Q: What are the target and the starting antibody?

A: The target is a PIN domain nuclease from a Spirosomataceae toxin-antitoxin system: MAYLLDTHVVLWALDEENRLSEKSKSIISDPNSPCSVSIISFFEIAIKKKIGKLELSKSISEYIQELERIGITILPISDTALNCYEIIPYISGHGDPFDRLILATAMSESLVVISADEKFEKYKDIVKILW

The starting Fv is: VH: DVQLQESGPSLVKPSQTLSLTCSVTGDSITSNYLSWIRKFPGNRLEYMGYVSYSGSAYYNPSLKSRISITRDTSKNQYYLDLNSVTTEDTATYYCANLFLNYWGQGTLVTVSA VL: DIVLTQSPATLSVTPGNSVSLSCRASQSLGYFLHWYQQKSHESPRLLIKAALFRASGIPSRFSGSGSGTDFTLSINSVETEDFGMYFCQQRYDPPLTFGGGTKLEIK

This is the structural model for those sequences.
Amino acid sequence: MAYLLDTHVVLWALDEENRLSEKSKSIISDPNSPCSVSIISFFEIAIKKKIGKLELSKSISEYIQELERIGITILPISDTALNCYEIIPYISGHGDPFDRLILATAMSESLVVISADEKFEKYKDIVKILW
Amino acid sequence: DVQLQESGPSLVKPSQTLSLTCSVTGDSITSNYLSWIRKFPGNRLEYMGYVSYSGSAYYNPSLKSRISITRDTSKNQYYLDLNSVTTEDTATYYCANLFLNYWGQGTLVTVSA
Amino acid sequence: DIVLTQSPATLSVTPGNSVSLSCRASQSLGYFLHWYQQKSHESPRLLIKAALFRASGIPSRFSGSGSGTDFTLSINSVETEDFGMYFCQQRYDPPLTFGGGTKLEIK
């Protein structure tokens, strides 16, 4: 089983472990559970930090190094993921491009999304979602 | 360019332990995870398990009491041990990466008295 | 365990004709299904990933379709090199499981 962490889950895993569900915490801490993060999550983080909507204790590079140290892979944006992006329907009228690319990455790489966001549950016919 | 190569005995007696080695050369795509798969006579494929970058392993529940998958990072080698074999364990054994897009050539192991 | 049922078990075809191979899952997989080819005396080769996308180096005559519980591998204008075994494989729930295979053989 291989997993893709959404942006909030990445930040919680690094800085606010008590906000993880018991299931997500057990998966993320288990080396038998390959976990990945899309680089698009760090682009989203950079935007939010720049506009003052997110405060971080470390640089983005330091967060990435910490993820790599604990065995979490940083995924680039692949052309297959971009092709999947075109297939993903707009549910609820419109969608956040970051969330949609996370879903597209999960679809293209057969990754289970770990997210507390109820919006992702609407895509369960496309990818598997856990919390 | 990555190469995976299985090695070990081609004949094992019932009740003994089947032991195989996977040697990895080239790209280090398996440095994080390596899987074992077997194909029975009659073309049925079974996923056996994997070993992670930390040396911990996942095993198919059907094999859990009999299987051990380990690694030696200094040699870039990975090992499969299957205990208490029977003739039903006769199969071609493959090593592969986690996502099963790179496979070794396979090695046939016959379990016979 | 998730059961994948492939049909037909054997498919006889004259080169140049087109075929479709079926894989049905015991529960919904979304798109978490892959197709493999295995020719005699060779290792399995990934053909289609995530139900829809050809793996690198796979000829355009191969295509995948479907989602959920019903998946299809299509081969347009079968070539003599295409004969062999075809397996579907799921990565939705552990343990990873394979279908029983479809043998593609010359008519």

Numbering runs sequentially along each chain. All structures and effects here come from a predictive model, with no binding measurements behind them.

Q: Where does the antibody sit?

A: The heavy chain lies against the target's P31–P34 loop and reaches I70 and G71. The light chain covers the target's helical T80, C84 and M107–E109, the adjoining S110 and L111, and the I126–K128 loop.

Q: What does light-chain F32Y do?

A: F32, in CDR-L1, rests against the target's S110, L111 and V127. The substitution is predicted to be advantageous, and this design becomes the incumbent. Tyrosine keeps that packing, extends it to K128, and hydrogen-bonds to the backbone of L111 and K128. Its hydroxyl probably ties these two loops to the antibody.

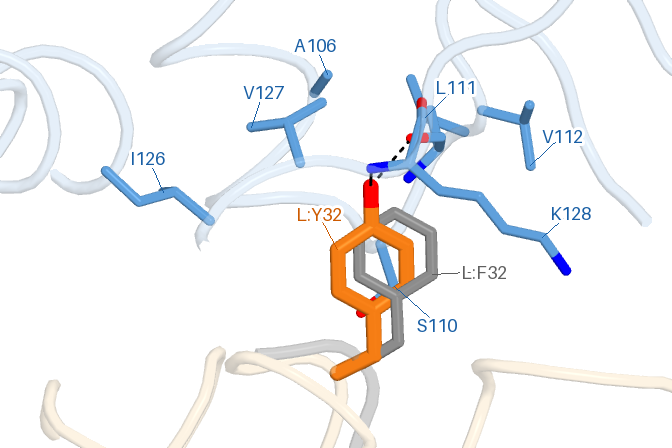
Light-chain F32Y beside the target's S110, L111, V127 and K128, with the old side chain gray, the new one orange and target residues blue. Only one of the repeated predictions is pictured each time, with dashes for its possible hydrogen bonds; some don't hold up in repeat predictions, and the text doesn't count them.

Q: And heavy-chain Y33F?

A: Y33, in CDR-H1, hydrogen-bonds to the backbone of the target's P31 and leans on P34. Removing its hydroxyl is expected to hurt. Phenylalanine still meets P34, but the missing bond likely leaves this loop less securely held.

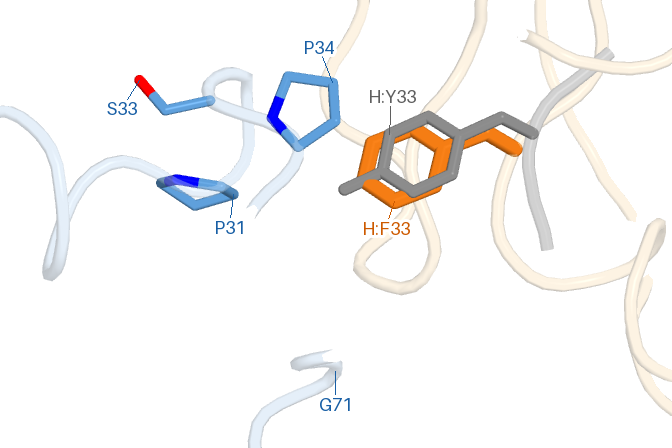
Heavy-chain Y33F near the target's P31 and P34.

Q: What about light-chain K49N?

A: This framework lysine forms a salt bridge with the target's E109. The change is computed to be unfavorable. Asparagine hydrogen-bonds to the target's S108 backbone instead, apparently a poor trade for the charge pair. The heavy chain also loses contacts with the target's P31 and I70.

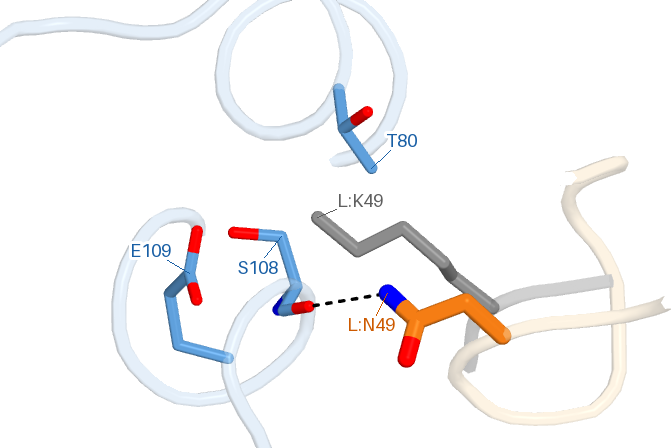
Light-chain K49N with the target's T80, S108 and E109.

Q: How does light-chain R91L fare?

A: R91, in CDR-L3, lies against the target's S110. Leucine is predicted to be deleterious. It still touches S110, but light-chain H34 loses its hydrogen bond to that serine, so arginine may support the polar arrangement there.

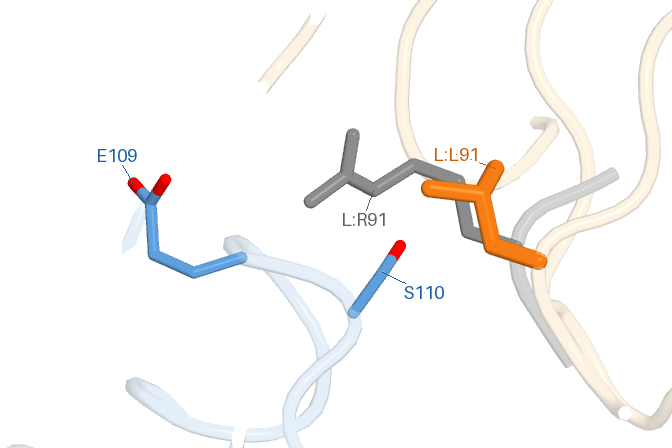
Light-chain R91L beside the target's E109 and S110.

Q: What happens with light-chain G30L?

A: G30, in CDR-L1, only grazes the target's D125. Leucine is expected to help, and joins Y32 in the new incumbent. It packs against the target's D125 and V127, probably covering surface that glycine, with no side chain, leaves open.

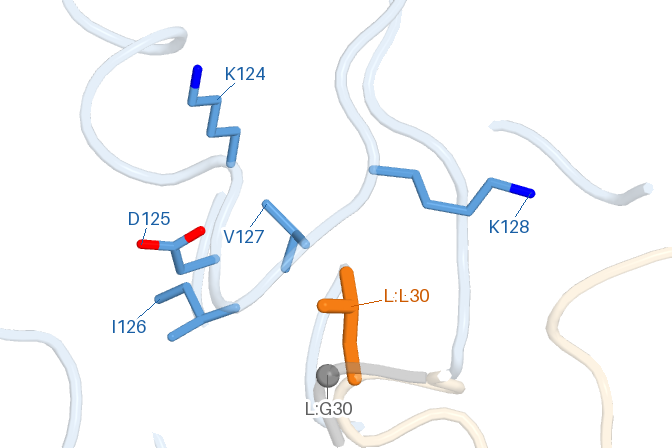
Light-chain G30L along the target's K124–K128 loop.

Q: And its neighbor, with light-chain Y31S?

A: Y31 sits against the target's M107 and I126. The substitution is predicted to be damaging. Serine merely brushes those residues and S110, and seems too small to cover the hydrophobic patch.

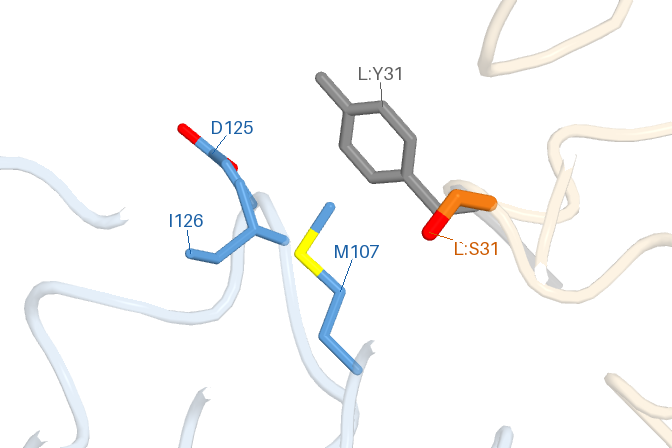
Light-chain Y31S near the target's M107 and I126.

Q: What about light-chain Y31F?

A: Starting from the same tyrosine on the target's M107 and I126, this change is predicted to be neutral, so Y31 stays. Phenylalanine preserves both contacts, suggesting that the ring matters here and the hydroxyl is dispensable.

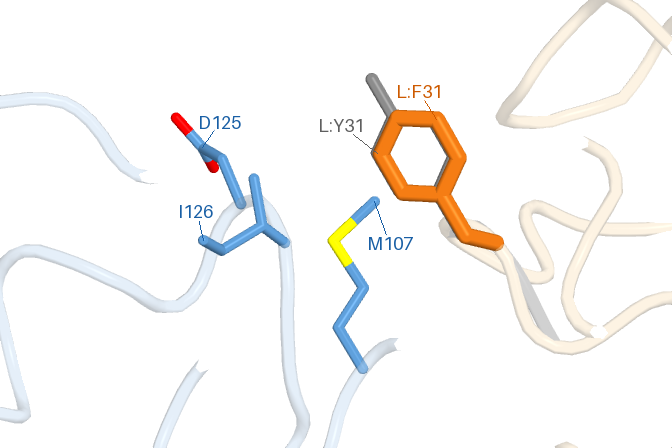
Light-chain Y31F near the target's M107 and I126.

Q: What does heavy-chain T30S do?

A: T30, in CDR-H1, has no lasting contact with the target. Serine is predicted to be tolerated, without displacing the incumbent. It also stays clear of the target, which probably explains why the lost methyl matters little.

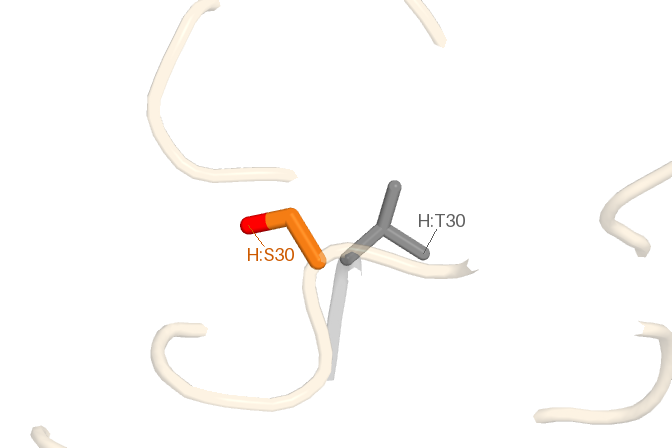
Heavy-chain T30S, with no target residue close enough to draw.

Q: How about light-chain F53Y?

A: F53, in CDR-L2, nestles among the target's T80, C84, I87, M107 and S108. Tyrosine is computed to be strongly unfavorable. The antibody shifts position, and Y53 keeps no stable contact with the target. This largely nonpolar pocket may offer a hydroxyl neither room nor a partner.

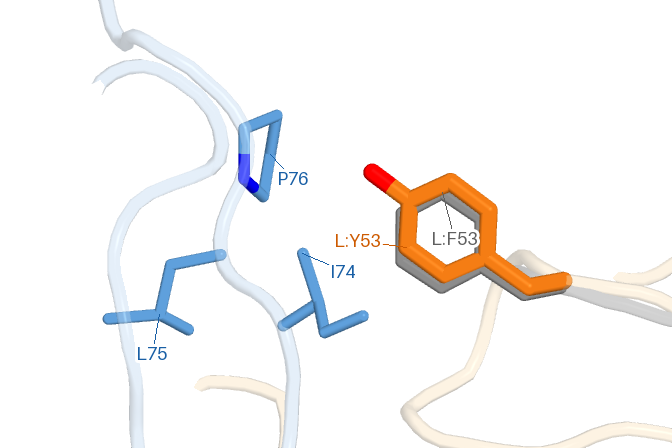
Light-chain F53Y, with the old binder laid onto the new pose, near the target's I74, L75 and P76.

Q: And light-chain Y32N?

A: Y32 packs on the target's S110, L111, V127 and K128 and bonds to the L111 and K128 backbone. Replacing it is expected to hurt. Asparagine touches and hydrogen-bonds only to S110, while light-chain Y92 loses its hydrogen bond to K128 and light-chain D93 its salt bridge. The shorter side chain likely cannot span both loops.

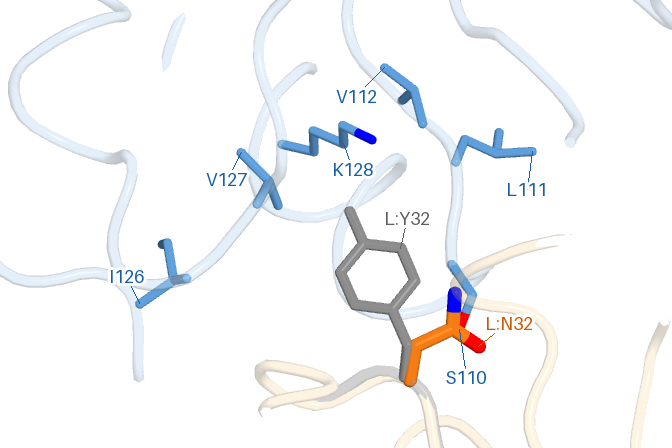
Light-chain Y32N with the target's S110, L111, V127 and K128.

Q: What comes of light-chain F53L?

A: F53 fills the pocket lined by the target's T80, C84, I87, M107 and S108. Leucine is predicted to be tolerated, though F53 is retained. It reaches only C84 and S108, while light-chain K49 gains a hydrogen bond to T80. Together with the tyrosine result, this suggests that being nonpolar matters more here than being aromatic.

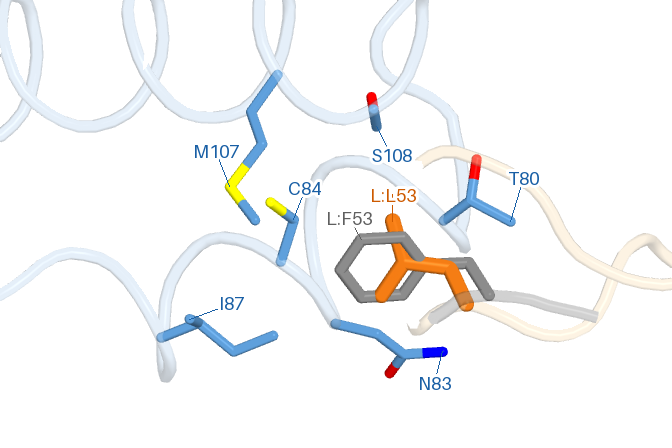
Light-chain F53L among the target's T80, C84, I87, M107 and S108.

Q: What about heavy-chain S54T?

A: S54, in CDR-H2, touches the target's P31. The design is predicted to be neutral and is not carried forward. Threonine makes the same contact, its extra methyl apparently adding little.

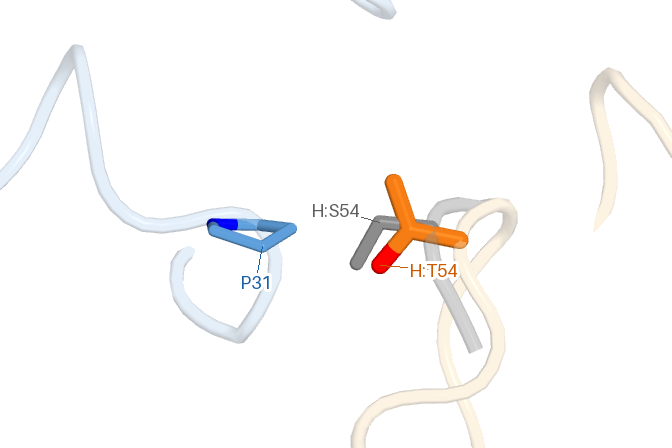
Heavy-chain S54T beside the target's P31.

Q: And light-chain Y92K?

A: Y92, in CDR-L3, packs against the target's K128 and hydrogen-bonds to it through its own backbone. Lysine is predicted to be severely damaging. The model cannot place the antibody reliably, so the new contacts are unknown. Losing the ring and putting a positive charge beside K128 are plausible causes, but remain conjecture.

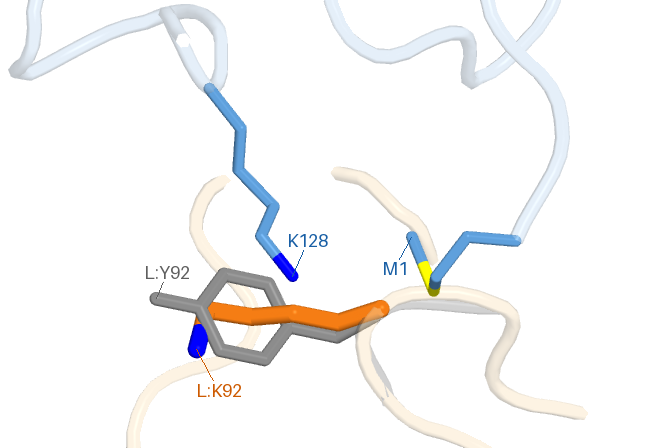
Light-chain Y92K, laid onto the earlier design's pose, near the target's M1 and K128.

Q: How does light-chain R91Y fare?

A: R91 rests on the target's S110, and exchanging it for tyrosine is computed to be unfavorable. The ring only skims the target's M1, A2 and S110, and heavy-chain S52 loses touch with the target's P31. As with leucine, arginine's charge or flexible reach may be missed, though the contacts don't settle which.

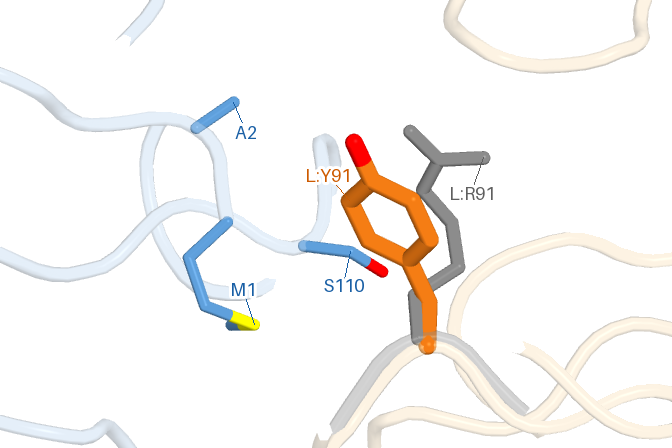
Light-chain R91Y near the target's M1, A2 and S110.

Q: Which design is best overall?

A: The one combining light-chain F32Y and G30L, which is predicted to be far better than the start and has a confidently modelled interface: VH: DVQLQESGPSLVKPSQTLSLTCSVTGDSITSNYLSWIRKFPGNRLEYMGYVSYSGSAYYNPSLKSRISITRDTSKNQYYLDLNSVTTEDTATYYCANLFLNYWGQGTLVTVSA VL: DIVLTQSPATLSVTPGNSVSLSCRASQSLLYYLHWYQQKSHESPRLLIKAALFRASGIPSRFSGSGSGTDFTLSINSVETEDFGMYFCQQRYDPPLTFGGGTKLEIK

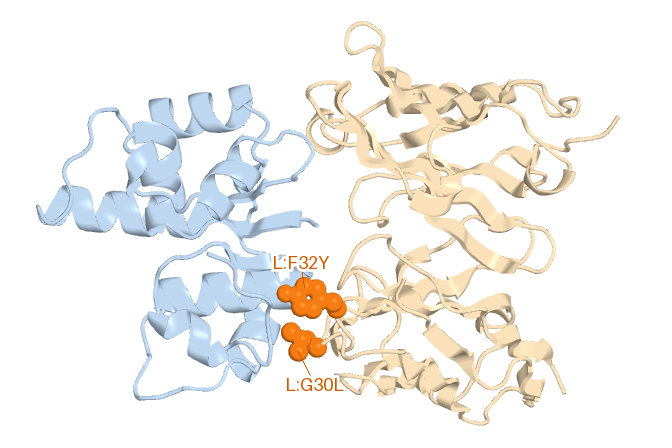
The final complex, with the target pale blue, the binder pale orange and side chains that differ from the start as orange spheres.

Q: What does this target want from a binder?

A: The predictions favor a CDR-L1 that covers the target's D125–K128 loop and its neighbors: leucine at light-chain 30 against V127, an aromatic ring at 31 on M107 and I126, and tyrosine at 32 bonding to the L111 and K128 backbone. Elsewhere in the light chain, they favor K49 opposite the target's E109, phenylalanine or leucine at 53 by C84, R91 beside S110, and Y92 against K128. Heavy-chain 33 needs its hydroxyl for the target's P31 backbone, while heavy-chain 30 and 54 accept serine or threonine.

They argue against small polar side chains at light-chain 31 and 32, losing the charge at light-chain 49 or 91, and above all tyrosine at light-chain 53 or lysine at light-chain 92.